Scientist: The target is a YbaB/EbfC family nucleoid-associated protein from Phycisphaerales. Its site is largely helical, with some loops, and mixes nonpolar side chains with lysines.

The target sequence is: MLDSLKMAGTLAGLMKNKEGLKKAGERVKHRLSEIRVVGQAGAGAVRVTVDGKMHVHAVELMPALATHLTSDPAGRAMAESLIAEATNDAIGKAQVLAQKEIQKEAEALGLPAIPGLEGLLGS

The starting minibinder is: GAEELVEEILERARERDGEEAEELAEFVRDFTPEELEQVAEFYLEFIEENGIEDDEILQIVIFKLLLIYVYFYKIIFDDDDD

This is the structural model for those sequences.
């Protein structure tokens, strides 16, 4: 999987250079904060915009759906369910884009990809 | 758990290169117990699934690599910019 001697040199360098790691991390953080991803549910009745750091920037409801929030319990439950669905859709898309940006910068640092790492770090 | 794994890795690293072991020990101090538990859990599963139990050098390398990735991610997802 890894060339241990080559990797040992790369990792030793990175461990000694926390400022270089911070600088690379700040570059990725900035790029992720600029990304805008739209998730949706209900054929566009709900649209949620998030950035690459998973911060929600907007939630947009079609007028007809917004009326249901005050009308009856079933209409409110449906609207709430669609908001959750759209939010998860947005987050899923954003996670894909964030991973691509992170992998690109990790490659520039000389770090190999680790299979399955997304599960550890995406928490 | 994670504390025992960290001490085991440090002992193995010290046997090979005392200076490298000290660098690793210092780097580990930047992590919370929760972060180390997550690294340890992933590490142990990764070593087992990839048949790496008999390669002590690669085990140390993988542990270091995981720590560097976690450190990198901590910087990226720090919310102090908001």
């Amino acid at each position: 999987m890894l060339d241990s001697l080559k990797m040992a040199g790369t990792l030793a360098g990175l461990m000694k250079n926390k400022e270089g790691l911070k600088k690379a991390g700040e570059r990725v953080k900035h790029r992720l904060s600029e990304i805008r991803v739209v998730g949706q549910a209900g054929a566009g009745a709900v649209r949620v915009t998030v950035d690459g750091k998973m911060h929600v920037h907007a939630v947009e409801l079609m007028p007809a759906l917004a009326t249901h929030l005050t009308s009856d319990p079933a209409g409110r439950a449906m609207a709430e369910s669609l908001i959750a669905e759209a939010t998860n859709d947005a987050i899923g898309k954003a996670q894909v884009l964030a991973q691509k940006e992170i992998q690109k910068e990790a490659e520039a640092l000389g770090l190999p990809a680790i299979p399955g790492l997304e599960g550890l770090l995406g928490s | 758990g994670a504390e025992e794994l960290v001490e085991e890795i440090l002992e193995r690293a010290r046997e090979r290169d005392g200076e490298e072991a000290e660098e690793l020990a210092e780097f580990v101090r930047d992590f919370t117990p929760e972060e180390l538990e997550q690294v340890a859990e992933f590490y142990l599963e990764f070593i087992e699934e990839n048949g790496i139990e008999d390669d002590e050098i690669l085990q140390i390398v993988i542990f270091k690599l995981l720590l560097i990735y976690v450190y990198f991610y901590k910087i990226i997802f720090d919310d102090d910019d908001d």

Colleague: The complexes are computer models, so structures and binding outcomes alike are predicted rather than measured.

Scientist: Binder I76, in helix 4, touches target G25, V28 and I102. What does I76→V do?

Colleague: It is predicted to be neutral, so the start remains the running best. Valine reaches the same residues, suggesting that isoleucine's extra carbon is dispensable.

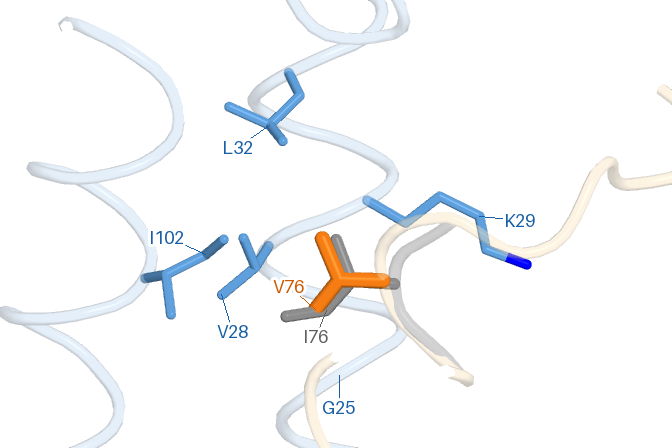
I76→V near target G25, V28 and I102, with the old side chain gray, the new one orange and target residues blue. In every panel, a dashed line is a polar contact in that particular model; the text goes by what most predictions agree on, which may be fewer bonds.

Scientist: In binder helix 2, D30 forms a salt bridge with target K18. What about D30→E?

Colleague: The prediction is neutral. Glutamate keeps the bridge and also rests against K18, so either acid seems long enough.

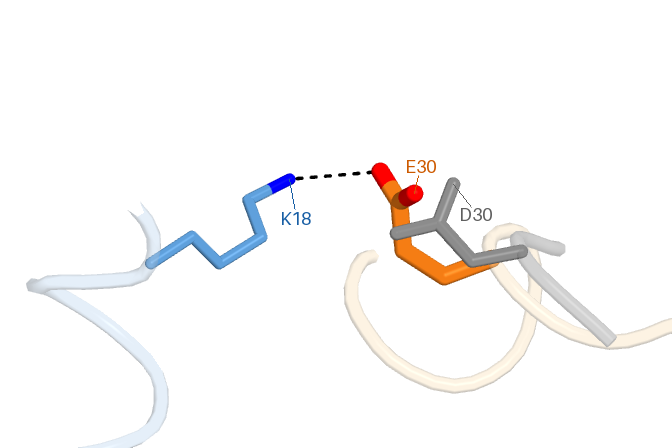
D30→E beside target K18.

Scientist: Binder Y73 hydrogen-bonds to target Q99 and touches I102 and L121. In the binder's tail, D81 pairs with target K29 but lies near the like-charged E26. How do Y73→I and D81→N fare?

Colleague: Together they are predicted to be neutral. Isoleucine retains only L121, and asparagine has no lasting contact. Binder Q38 gains a hydrogen bond to the target backbone at L120, which may offset the losses.

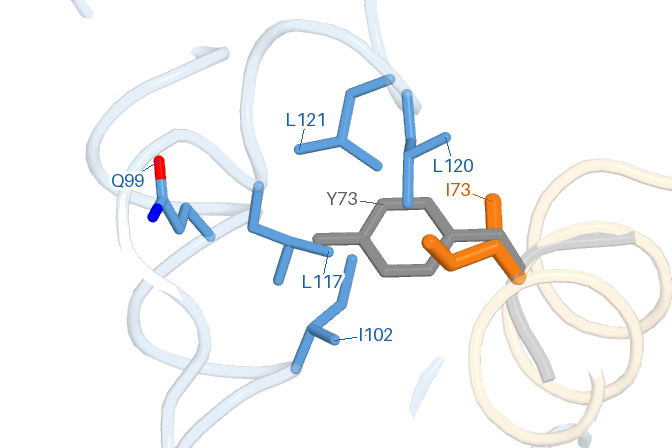
Y73→I near target Q99, I102 and L121.

Scientist: Suppose D30→E, at the bridge to target K18, accompanies I76→L, facing target G25, V28 and I102?

Colleague: That design is predicted to be strongly deleterious. Both residues keep their partners, but binder I75 loses target E26 and binder F77 loses target L32. Since D30→E alone is neutral, suspicion falls on leucine or the combination. Isoleucine and valine both branch next to the backbone, and leucine's different shape may disturb its neighbors.

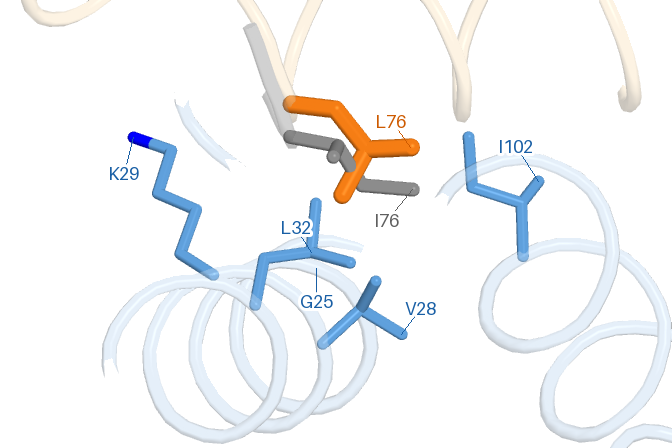
I76→L near target G25, V28, L32 and I102.

Scientist: F42, in binder helix 3, lies against target I114, G116, L117 and L120. The backbone of binder D78 hydrogen-bonds to target K29 and K53. What follows from F42→T with D78→Q?

Colleague: The pair is predicted to be neutral. Threonine reaches only L120, and the glutamine backbone holds only K29. The contacts don't explain why these losses cost so little.

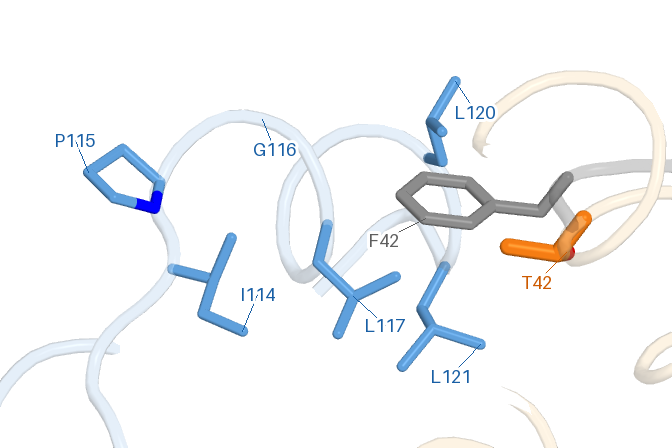
F42→T near target I114, G116, L117 and L120.

Scientist: Back in binder helix 4, K64 touches target M15. And K64→R?

Colleague: It is predicted to be neutral. Arginine adds target L11, but it still places a charge among nonpolar residues, which may cancel any gain.

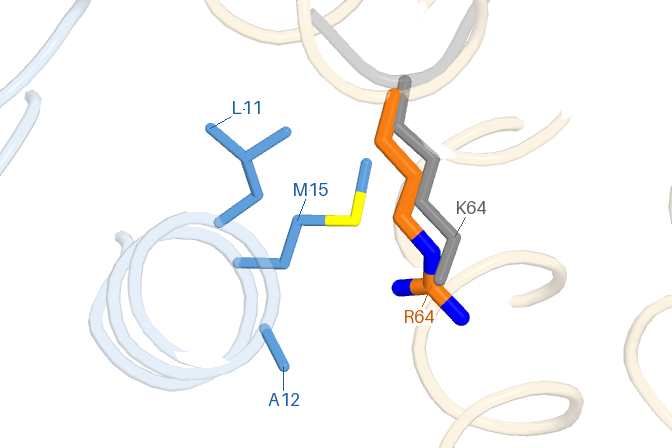
K64→R beside target L11, A12 and M15.

Scientist: Binder Y71 leans on target K18 and L21. What happens with Y71→M?

Colleague: The computed effect is neutral. Methionine keeps L21 and gives up K18, while binder F72 and I75 also come to touch L21, perhaps compensating.

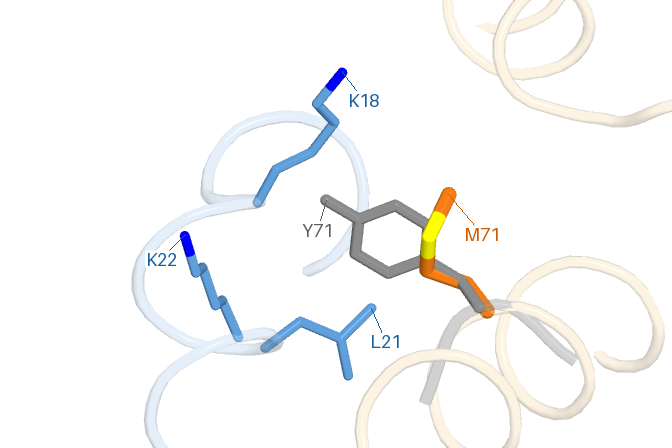
Y71→M beside target K18, L21 and K22.

Scientist: Binder L65 sits among target L11, L111, P112 and I114. How does L65→I compare?

Colleague: It too is predicted to be neutral. Isoleucine loses L111, and binder L66 and Y69 lose I114, so this patch apparently tolerates some loosening.

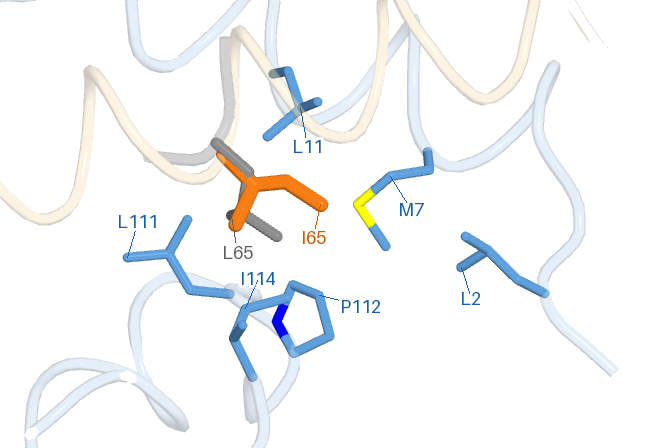
L65→I among target L11, L111, P112 and I114.

Scientist: Binder I68 meets target L11, M15, L21 and L111. What does I68→F do?

Colleague: It is predicted to be deleterious, leaving the start as the running best. The ring touches target L11, L14 and M15 but misses L21 and L111, and nearby hydrogen bonds rearrange. A bulky, rigid ring probably fits poorly where these target segments meet.

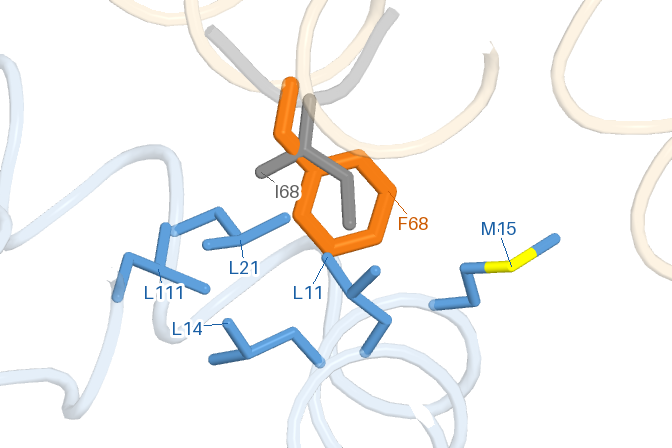
I68→F among target L11, L14, M15, L21 and L111.

Scientist: Binder V70 touches target L121, and binder F72 spans target A24, G25, I102, E105 and L109. What about V70→M with F72→L?

Colleague: This design is predicted to be beneficial and becomes the running best. Methionine reaches target L120 as well as L121, while leucine settles between target L21 and L109. Flexible aliphatic chains may suit these leucine-rich surfaces better, though neither mutation can be credited separately.

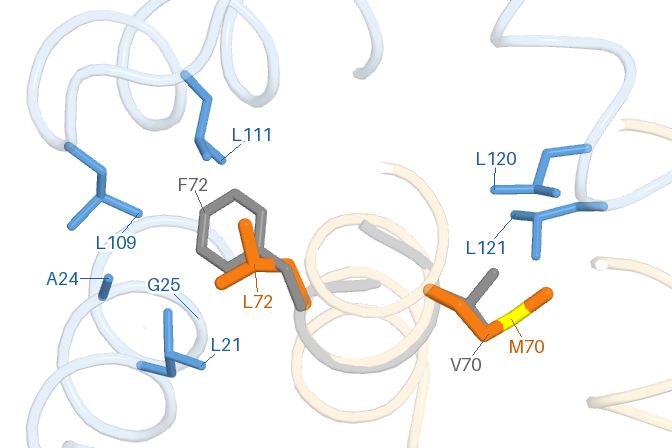
F72→L and V70→M with target L21, L109, L120 and L121.

Scientist: On that background, Q38 in binder helix 3 only grazes target L120 and L121. Does Q38→R matter?

Colleague: It is predicted to be neutral and isn't kept. Arginine hydrogen-bonds to the L121 backbone, possibly gaining little over bonding to water.

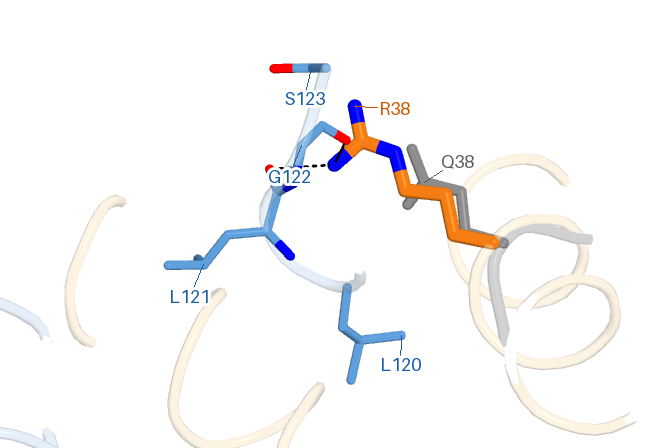
Q38→R near target L120, L121, G122 and S123.

Scientist: I57, early in binder helix 4, contacts target S4. What of I57→P?

Colleague: The prediction is neutral. Proline makes no consistent target contact, suggesting that this edge contributes little. Helices also generally tolerate proline best near their beginning.

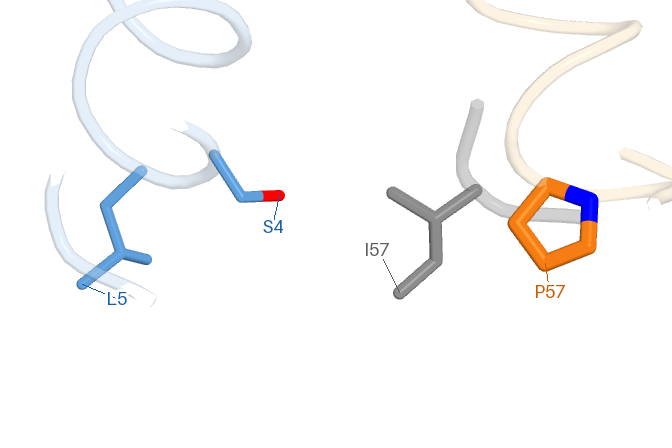
I57→P near target S4 and L5.

Scientist: Binder Y69 touches target A106, L111, I114 and L117 and hydrogen-bonds to the P112 backbone. Binder D79 forms a salt bridge with target K53. How do Y69→F and D79→H fare?

Colleague: They are predicted to be neutral together. Phenylalanine keeps the nonpolar contacts without the hydrogen bond, and histidine lets go of K53. The hydroxyl and this bridge therefore look dispensable.

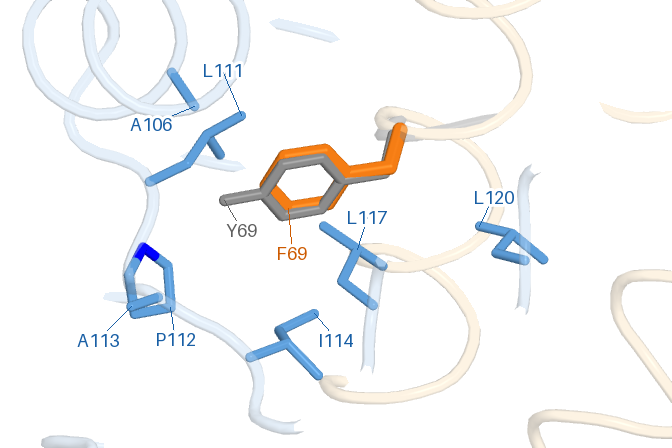
Y69→F among target A106, L111, P112, I114 and L117.

Scientist: In the running best, binder K64 touches target L11 and M15. What does K64→M do?

Colleague: It is predicted to be beneficial and is carried forward. Methionine lies along target A8, L11, A12 and M15, although binder E23 loses its salt bridge to target K16. Unlike lysine or arginine, methionine offers length without charge, which likely suits this nonpolar helix face.

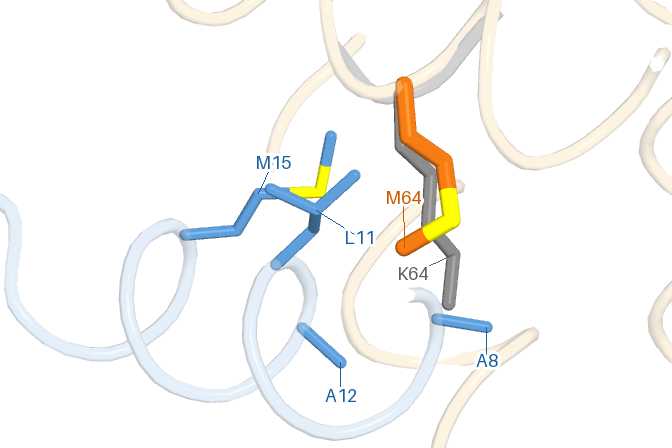
K64→M beside target A8, L11, A12 and M15.

Scientist: Binder F46 rests on target I114 and P115, and binder L65 still meets target L11, L111, P112 and I114. What about F46→Y with L65→T?

Colleague: The pair is predicted to be neutral and isn't retained. Tyrosine keeps I114, and the smaller threonine keeps P112 and I114. Binder V61 picks up target L11, perhaps covering for threonine.

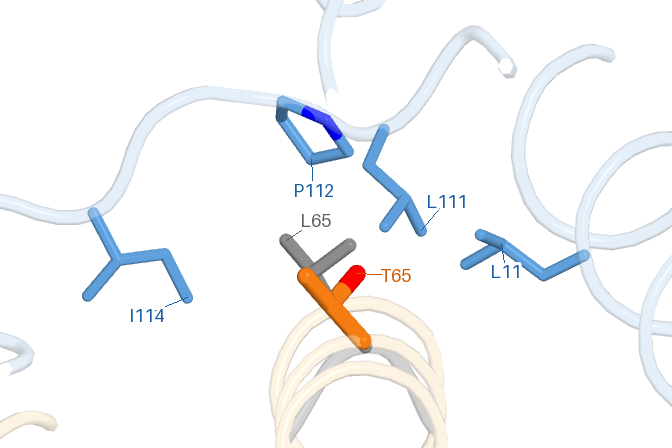
L65→T near target L11, L111, P112 and I114.

Scientist: And if L65→T, in that same patch, comes with E20→T? E20, in binder helix 2, touches target A12.

Colleague: That combination is predicted to be strongly deleterious. Binder T20 disengages, T65 again keeps only target P112 and I114, and binder L24 loses target M15. New contacts, such as binder E22 with target L120, suggest a shifted arrangement. L65→T is tolerated alongside F46→Y, so E20→T or the pairing may be responsible.

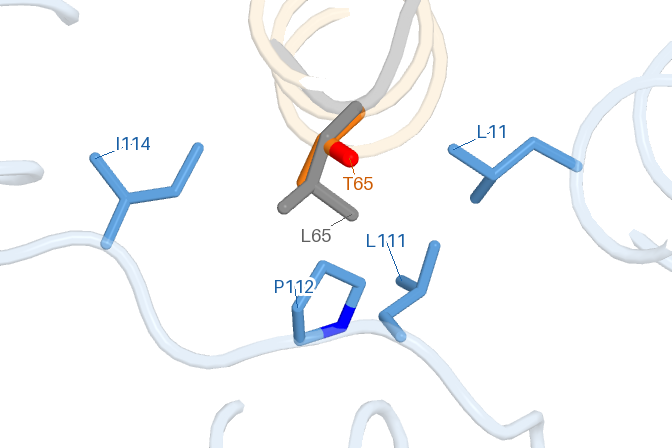
L65→T, from the design with E20→T, near target L11, L111, P112 and I114.

Scientist: Binder R29 has no regular partner on the target, and binder Q38 just brushes target L120 and L121. What do R29→K and Q38→R do?

Colleague: They are predicted to be neutral. Lysine likewise finds no partner, and arginine only skims the same leucines, so both positions seem peripheral.

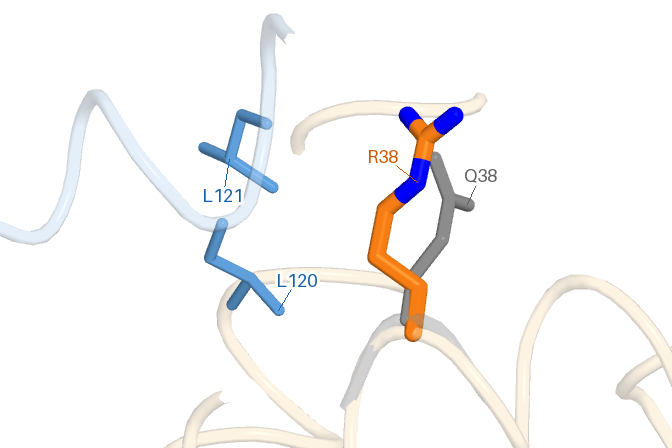
Q38→R near target L120 and L121.

Scientist: Which design is best overall?

Colleague: The one carrying V70→M, F72→L and K64→M, which is predicted to bind better than the start and has a confidently modeled interface.

Its sequence is: GAEELVEEILERARERDGEEAEELAEFVRDFTPEELEQVAEFYLEFIEENGIEDDEILQIVIFMLLLIYMYLYKIIFDDDDD

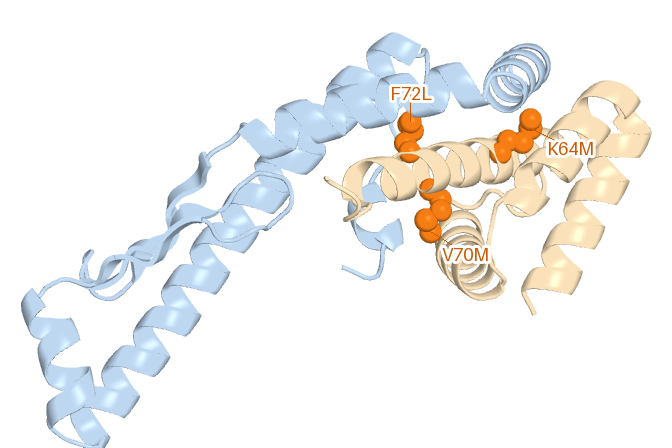
The final complex, with the target pale blue, the binder pale orange and the side chains changed by K64→M, V70→M and F72→L as orange spheres.

Scientist: So what does this target want from a binder?

Colleague: The predictions favor a mostly nonpolar helix 4, flanked by binder L24, F27, F42 and F46. They favor uncharged methionine at binder position 64, against the target face from A8 to M15, and methionine at 70 together with leucine at 72, against target leucines. On the binder, position 68 prefers isoleucine to phenylalanine, 69 accepts tyrosine or phenylalanine, and 76 suits isoleucine or valine.

Polar mutations around the rim bring no predicted gain. The changes to avoid are I68→F, I76→L combined with D30→E, and E20→T combined with L65→T.